# Substitutions in a minibinder against a Cytophagales four-helix bundle protein

Target, a four-helix bundle protein from Cytophagales: MFDFQKLTVYHRSKDFRKSIRSLIFENKFDRTTRDQLSRASMSIALNIAEGSSRFTLKDRKHFMVISRGSVFECLAILELLKESQEIT

Starting binder, 63 residues: DLDEALAALFEILGDLEPSDRARRAFARAMLRRMQRKPFKDARRRRRFEAYLDGKIPPSELFQ

Here is the predicted structure of the unmutated complex.
């Protein structure tokens, strides 16, 4: 079962992950920060994909909520990096 | 760049949740951080305030 809007957001999450990989490549983040940002950005896409494979609305919403949490995690990490001036 | 990353996160929220609830929470979080210093952009702060006040649509937030 396949929802066009869920497919669109999956591609957006993949494009965001590409932006994060570029940001990491362009900047000298410590290892822990790189791992956390990479994990959080990937989690957005993975949970969207997991939700798309579910057959009930309740299960799909569960994974969308997890994806949403990962978005805010990415925001928090990016803000911390800006505050430390590790991102220009 | 950072602005592109933040805009992408905001658009993902809109796709994940049809209501404005998550996007408004994102905007409030950004606005709180703008008061601290590394986001010293008065024009951007006013734009986020306008969005939260319902004066501009979400599509205009990152313009």
């Amino acid at each position: 079962m396949f929802d066009f809007q869920k497919l669109t957001v999956y591609h957006r999450s993949k494009d965001f992950r590409k932006s994060i990989r570029s940001l990491i490549f362009e900047n000298k983040f410590d290892r822990t920060t790189r791992d956390q940002l990479s994990r959080a950005s990937m989690s957005i896409a993975l949970n969207i994909a997991e939700g798309s494979s579910r057959f009930t609305l309740k299960d799909r919403k569960h994974f969308m909520v997890i994806s949403r949490g990962s978005v805010f995690e990415c925001l928090a990490i990016l803000e911390l990096l800006k505050e430390s001036q590790e991102i220009t | 760049d950072l602005d592109e990353a933040l805009a992408a996160l905001f658009e993902i929220l809109g796709d994940l949740e049809p209501s404005d609830r998550a996007r408004r929470a994102f905007a409030r979080a950004m606005l709180r951080r703008m008061q601290r210093k590394p986001f010293k952009d008065a024009r951007r702060r006013r734009r986020f305030e306008a969005y939260l006040d319902g004066k501009i649509p979400p599509s205009e937030l990152f313009q």

The site was a mostly helical surface, with target F16, V71, F72, C74 and L75 forming a nonpolar patch bordered by the charged R12, R68, E79 and K82. The binder's first helix ran from L2, near target K82, to L16, near target R68. Its second helix lay against target R68, F72, L75 and E79, and a later loop reached target K82 and E83.

The effect of each substitution was inferred from predicted complexes, so structures and outcomes alike are computed, not measured. Each candidate was built on and compared with the baseline, the best design up to that point. All substitutions were in the binder.

## A5V/A22S

A5V/A22S ranked about level with the starting design, which remained the baseline. Valine in the first helix still touched target F16, and serine in the second still touched target R68. These modest changes in size and polarity brought no new partners.

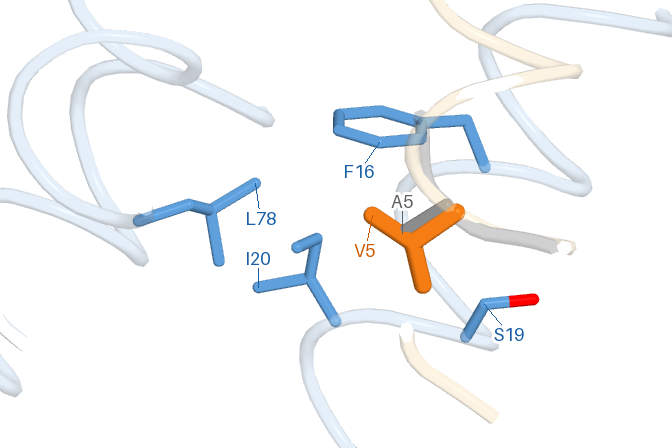
A5V with target F16, S19, I20 and L78; close-ups show the old side chain in gray, the new in orange and target residues in blue. In every panel, a dashed line is a polar contact in that particular model; the text goes by what most predictions agree on, which may be fewer bonds.

## L9F/M30V

With L9F/M30V, predicted binding was far weaker, and the pair was discarded. No reliable binding arrangement emerged. Binder L9 had sat among target F16, V71, C74 and L75, whereas M30 in the second helix only grazed target L75. A rigid ring may have overfilled the leucine's pocket, although neither substitution was tested alone.

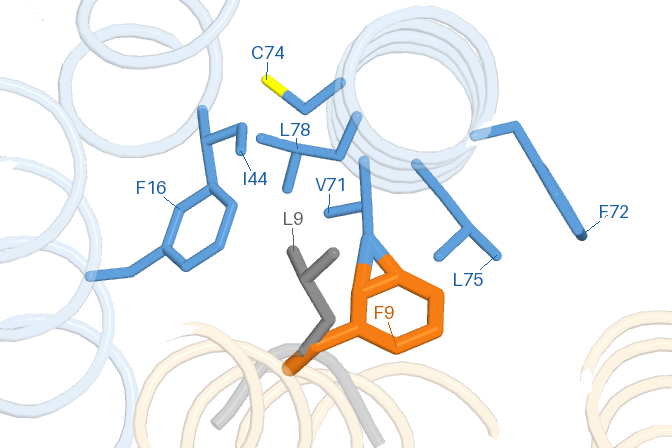
L9F with target F16, V71, C74, L75 and nearby residues.

## A5R/L16I

A5R/L16I ranked better and became the baseline. Alanine 5 had touched target F16; the longer arginine lay along target S19 and L23 and hydrogen-bonded to the S19 backbone. At the end of the first helix, isoleucine kept target S67 and R68 but exchanged V9 and I48 for M64. Either the added reach or the altered nonpolar fit could have helped.

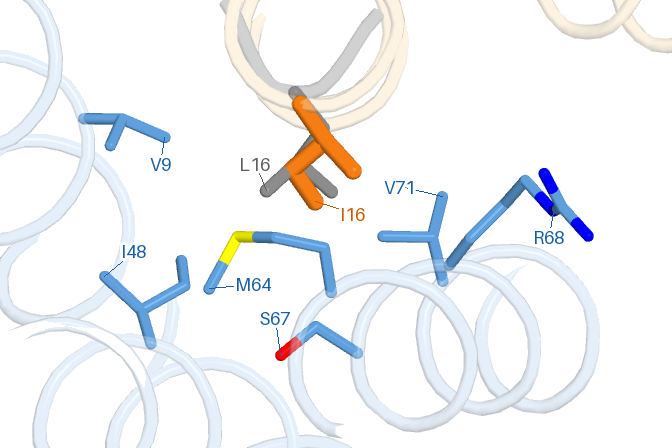
L16I with target V9, I48, M64, S67, R68 and V71.

## R36A

R36A left the ranking essentially unchanged and was not kept. Alanine in this loop position lost the salt bridge to target E83 and found no stable partner. Binder R33 also lost its bridge to target E79, suggesting that these peripheral charge pairs contributed little.

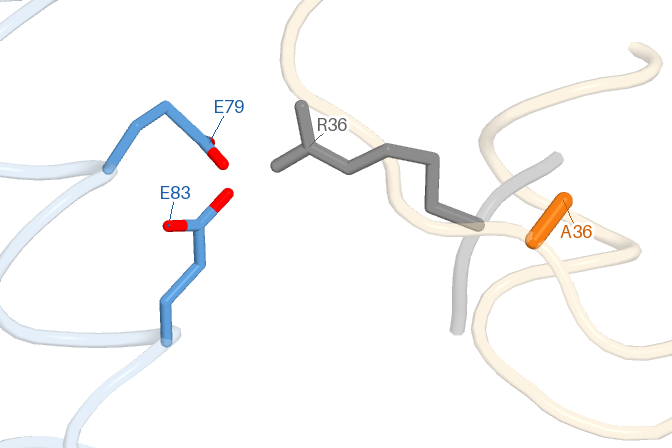
R36A with target E79 and E83.

## R5S/R36Y

Predicted binding weakened with R5S/R36Y, so the baseline stood. Serine only brushed the target, giving up the arginine's hydrogen bond and its close contact with target S19 and L23. Tyrosine made no lasting contact in place of the bridge to target E83. Since R36A had been tolerated, shortening residue 5 was the likelier cause, though a cost from tyrosine could not be excluded.

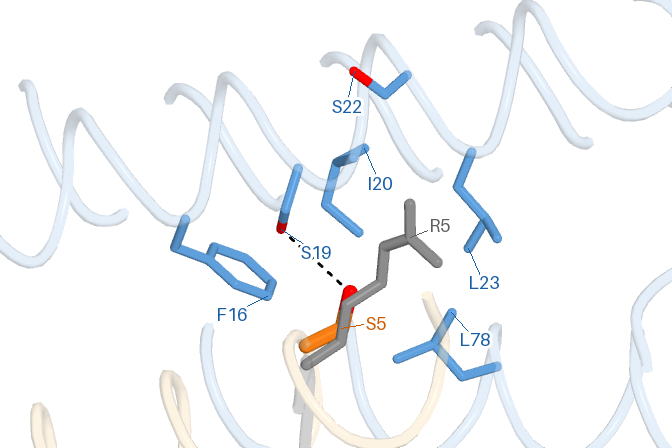
R5S with target F16, S19, L23 and nearby residues.

## I12F

I12F ranked worse and was dropped. In the middle of the first helix, phenylalanine retained target R12 and S13 and also reached V9, I44 and V71. However, binder E11 lost its bridge to target R12, D15 left target V9, and A25 left target F72. The ring may have shifted the binder enough to outweigh its added contacts.

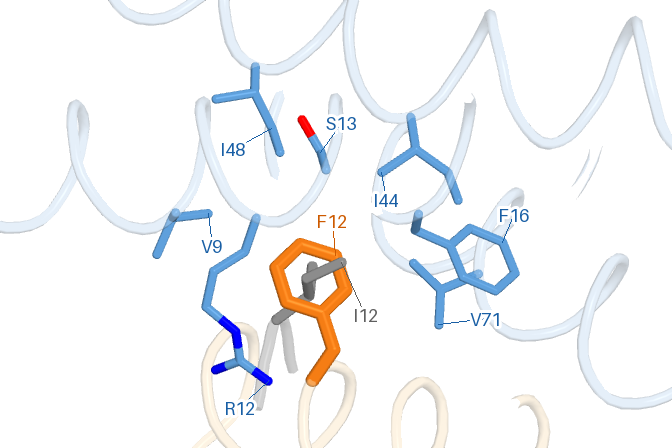
I12F with target V9, R12, S13, I44, V71 and nearby residues.

## L9I/R33H

L9I/R33H made no appreciable difference to the ranking and was not adopted. Isoleucine, as large and nonpolar as leucine, kept target F16, V71, C74 and L75. Histidine in the second helix still lay against target E79 but lacked the salt bridge, which binder R44 now supplied.

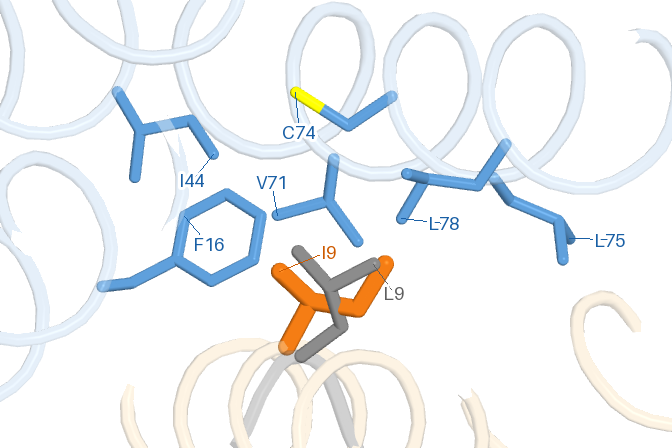
L9I with target F16, V71, C74, L75 and nearby residues.

## L13F/I16R

L13F/I16R ranked far worse and was rejected. The binder could not be placed with confidence. Its L13 had rested against target R68, V71 and F72, and its I16 against target M64, S67 and R68. Phenylalanine may have crowded the first site, or arginine may have been repelled by target R68 at the second.

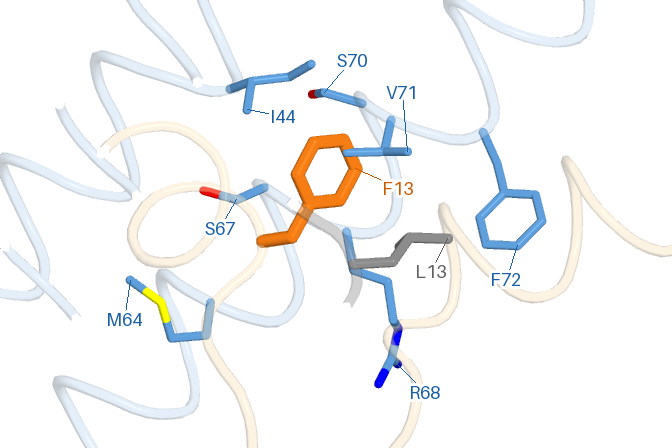
L13F overlaid on the baseline pose, with target R68, V71, F72 and nearby residues.

## A25F

Predicted binding held steady with A25F, and alanine was retained. Both residues touched target F72 from the second helix. The position evidently had room for a ring, but the extra bulk reached no further target residue.

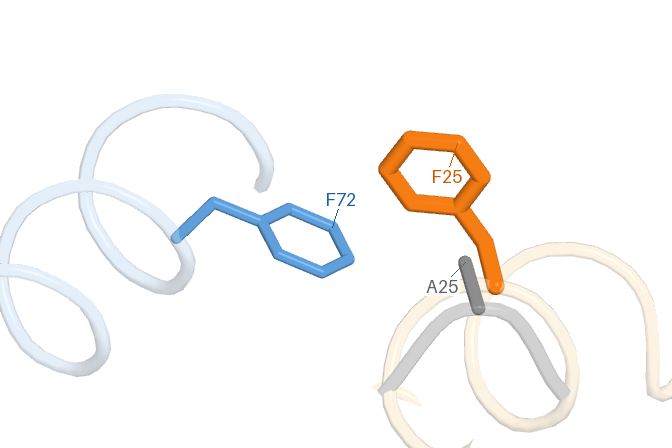
A25F with target F72.

## D15E/A29V

D15E/A29V strengthened predicted binding, and both substitutions were carried forward. Late in the first helix, the longer glutamate preserved the contact with target V9 and the bridge to R12 while also lying against that arginine. In the second helix, valine settled onto target L75, which alanine had only skimmed. Each plausibly closed a small gap, but their contributions were not separated.

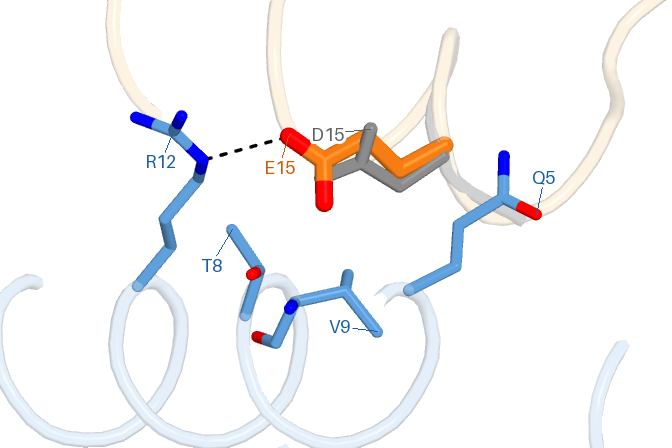
D15E with target Q5, T8, V9 and R12.

## L2M/I12L

L2M/I12L ranked on a par with the baseline and was set aside. At the start of the first helix, methionine kept target L78 and I87 and traded K82 for L23. Leucine 12 added target V9 and I44 to R12 and S13, while binder E11 lost its bridge to target R12. That bridge had also broken with I12F, so its loss alone probably did not explain the ring's penalty.

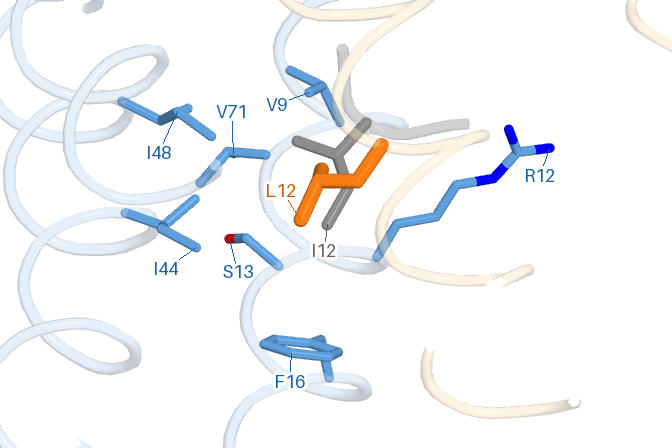
I12L with target V9, R12, S13, I44 and nearby residues.

## R33Y

R33Y ranked better, giving a new baseline. Arginine had lain against target E79 and, in the preceding baseline, bridged to E83. Tyrosine gave up the bridge but covered both target E79 and L75. Here, where the nonpolar patch met an acidic rim, a broad ring with a polar tip appeared more useful than a positive charge.

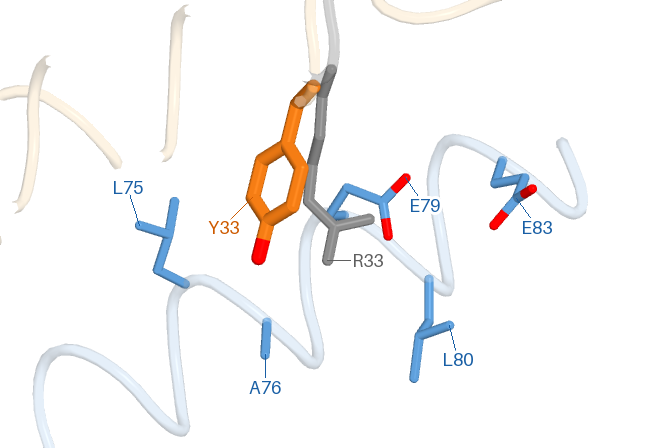
R33Y with target L75, A76, E79, L80 and E83.

## I12D/V29R

Predicted binding fell sharply with I12D/V29R, which was not kept. The binder adopted a different pose. Aspartate bridged to target R12 and touched V9 but lost S13, while arginine left target L75 for a bridge to E73. The new charge pairs apparently could not replace the nonpolar contacts of isoleucine and valine.

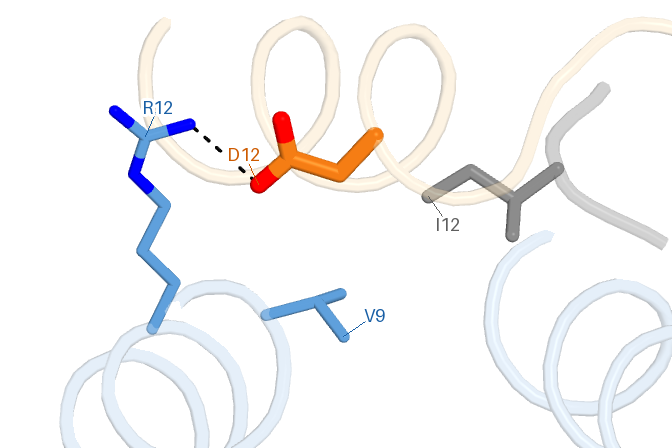
I12D with target V9 and R12, the baseline binder overlaid on the candidate's pose.

## L9E/Y33W

L9E/Y33W ranked far below the baseline and was discarded. No dependable pose was found. Glutamate would have buried a charge among target F16, V71, C74 and L75, a likely cost. Tryptophan might also have fitted poorly over target L75 and E79, but its own effect remained unknown.

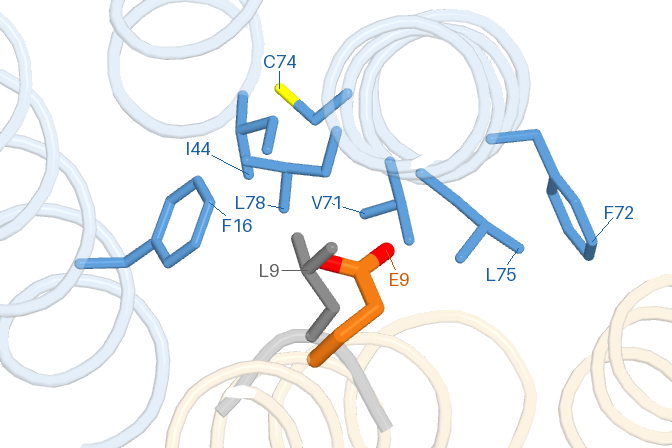
L9E overlaid on the baseline pose, with target F16, V71, C74, L75 and nearby residues.

## L2Q/A22Q

For L2Q/A22Q, predicted binding was much weaker, and the baseline was unchanged. Glutamine 2 left target L78 and K82 for I87. Glutamine 22 still touched target R68, while binder Y33 lost target L75. A longer residue 22 may have displaced the second helix, but the contacts did not clearly explain so large a drop.

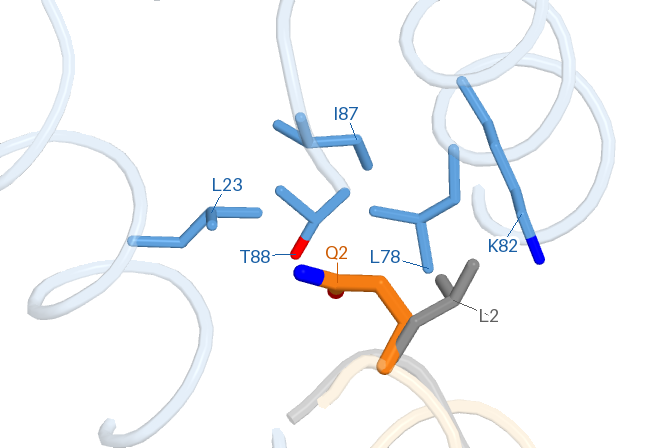
L2Q with target L23, L78, K82, I87 and T88.

## L2E

L2E ranked much the same as the baseline and was not adopted. Glutamate lost target L78 and bridged to K82, but also approached the like-charged target E79, so the effects may have cancelled. Binder R5 lost its hydrogen bond to target S19 without a net penalty. This tolerance of a polar residue 2 pointed toward A22Q in the previous candidate, without proving it responsible.

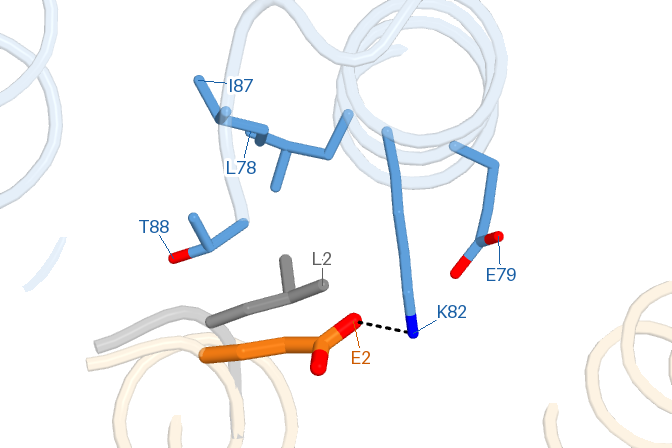
L2E with target L78, E79, K82, I87 and T88.

## L13N

L13N ranked far worse, and leucine stayed. Asparagine hydrogen-bonded to target R68 but gave up the leucine's contacts with target V71 and F72. Binder E17 and A22 also lost their hold on target R68. Because this substitution stood alone, it offered the clearest evidence that a polar bond was a poor exchange for covering the nonpolar patch.

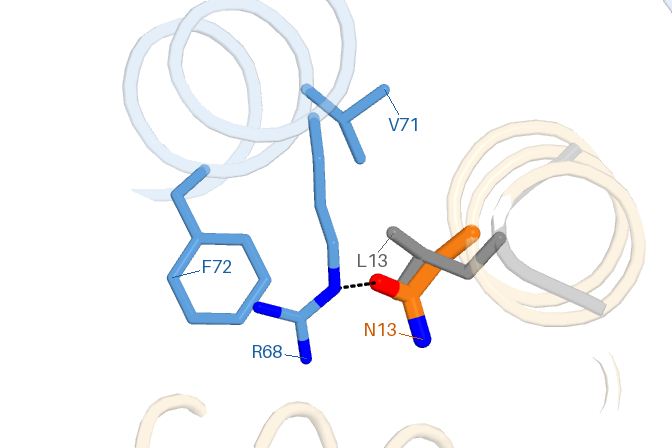
L13N with target R68, V71 and F72.

## E11S/Y33N

E11S/Y33N weakened predicted binding and was rejected. In the first helix, serine hydrogen-bonded to target R12, which glutamate had only lightly contacted. Asparagine hydrogen-bonded to target E79 but no longer reached L75. Losing the ring was the more plausible cause, consistent with the gain from R33Y, although E11S was not tested separately.

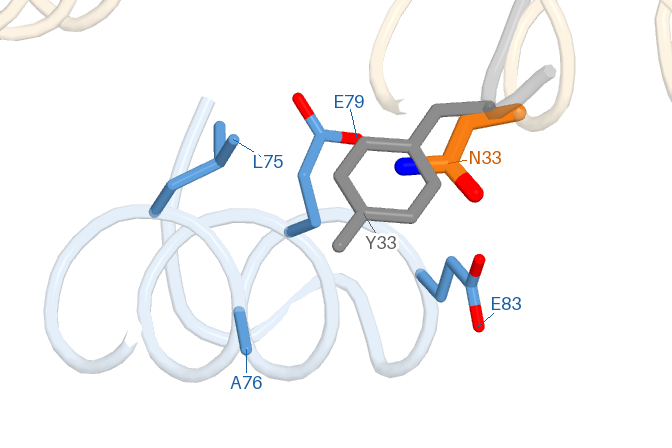
Y33N with target L75, A76, E79 and E83.

## The final design and the target's preferences

The best design carried A5R/D15E/L16I/A29V/R33Y. It ranked far better than the starting design, and its interface was predicted with confidence.

Final binder: DLDERLAALFEILGEIEPSDRARRAFARVMLRYMQRKPFKDARRRRRFEAYLDGKIPPSELFQ

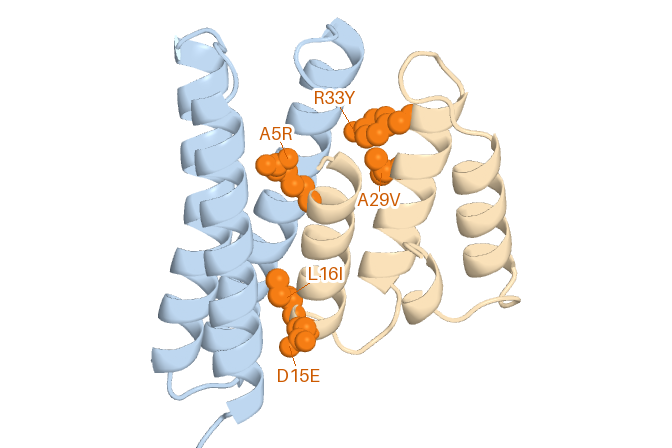
The final complex, with the target in pale blue, the binder in pale orange and side chains that differ from the start as orange spheres.

The predictions favored medium-sized aliphatic residues at the center of the interface: leucine or isoleucine at binder position 9 against target F16, V71, C74 and L75, leucine at 13 against target V71 and F72, and isoleucine or leucine at 12 beside target R12 and S13. Binder I16 near target M64 and S67 extended this strip. From the second helix, the favored design covered target F72 and L75 with F26, V29 and Y33, and tyrosine at 33 was the only gain traced to a single substitution.

At the edges, the predictions favored long polar side chains that also lay against the target, namely binder R5 along target S19 and L23 and binder E15 on target R12, though each arrived with a second substitution. Binder E17 paired with target R68, next to position 22, where small residues appeared safest. Positions 2, 25 and 36 accepted quite different side chains without benefit.

Candidates with an aromatic ring, a charge or a polar group in place of the aliphatic residues at binder positions 9, 12 or 13 consistently ranked worse, as did the one with arginine at 16 and the one with arginine at 29, although most carried a second change. Overall, the predictions favored close, uncrowded coverage of the target's nonpolar patch over salt bridges or hydrogen bonds gained at its expense.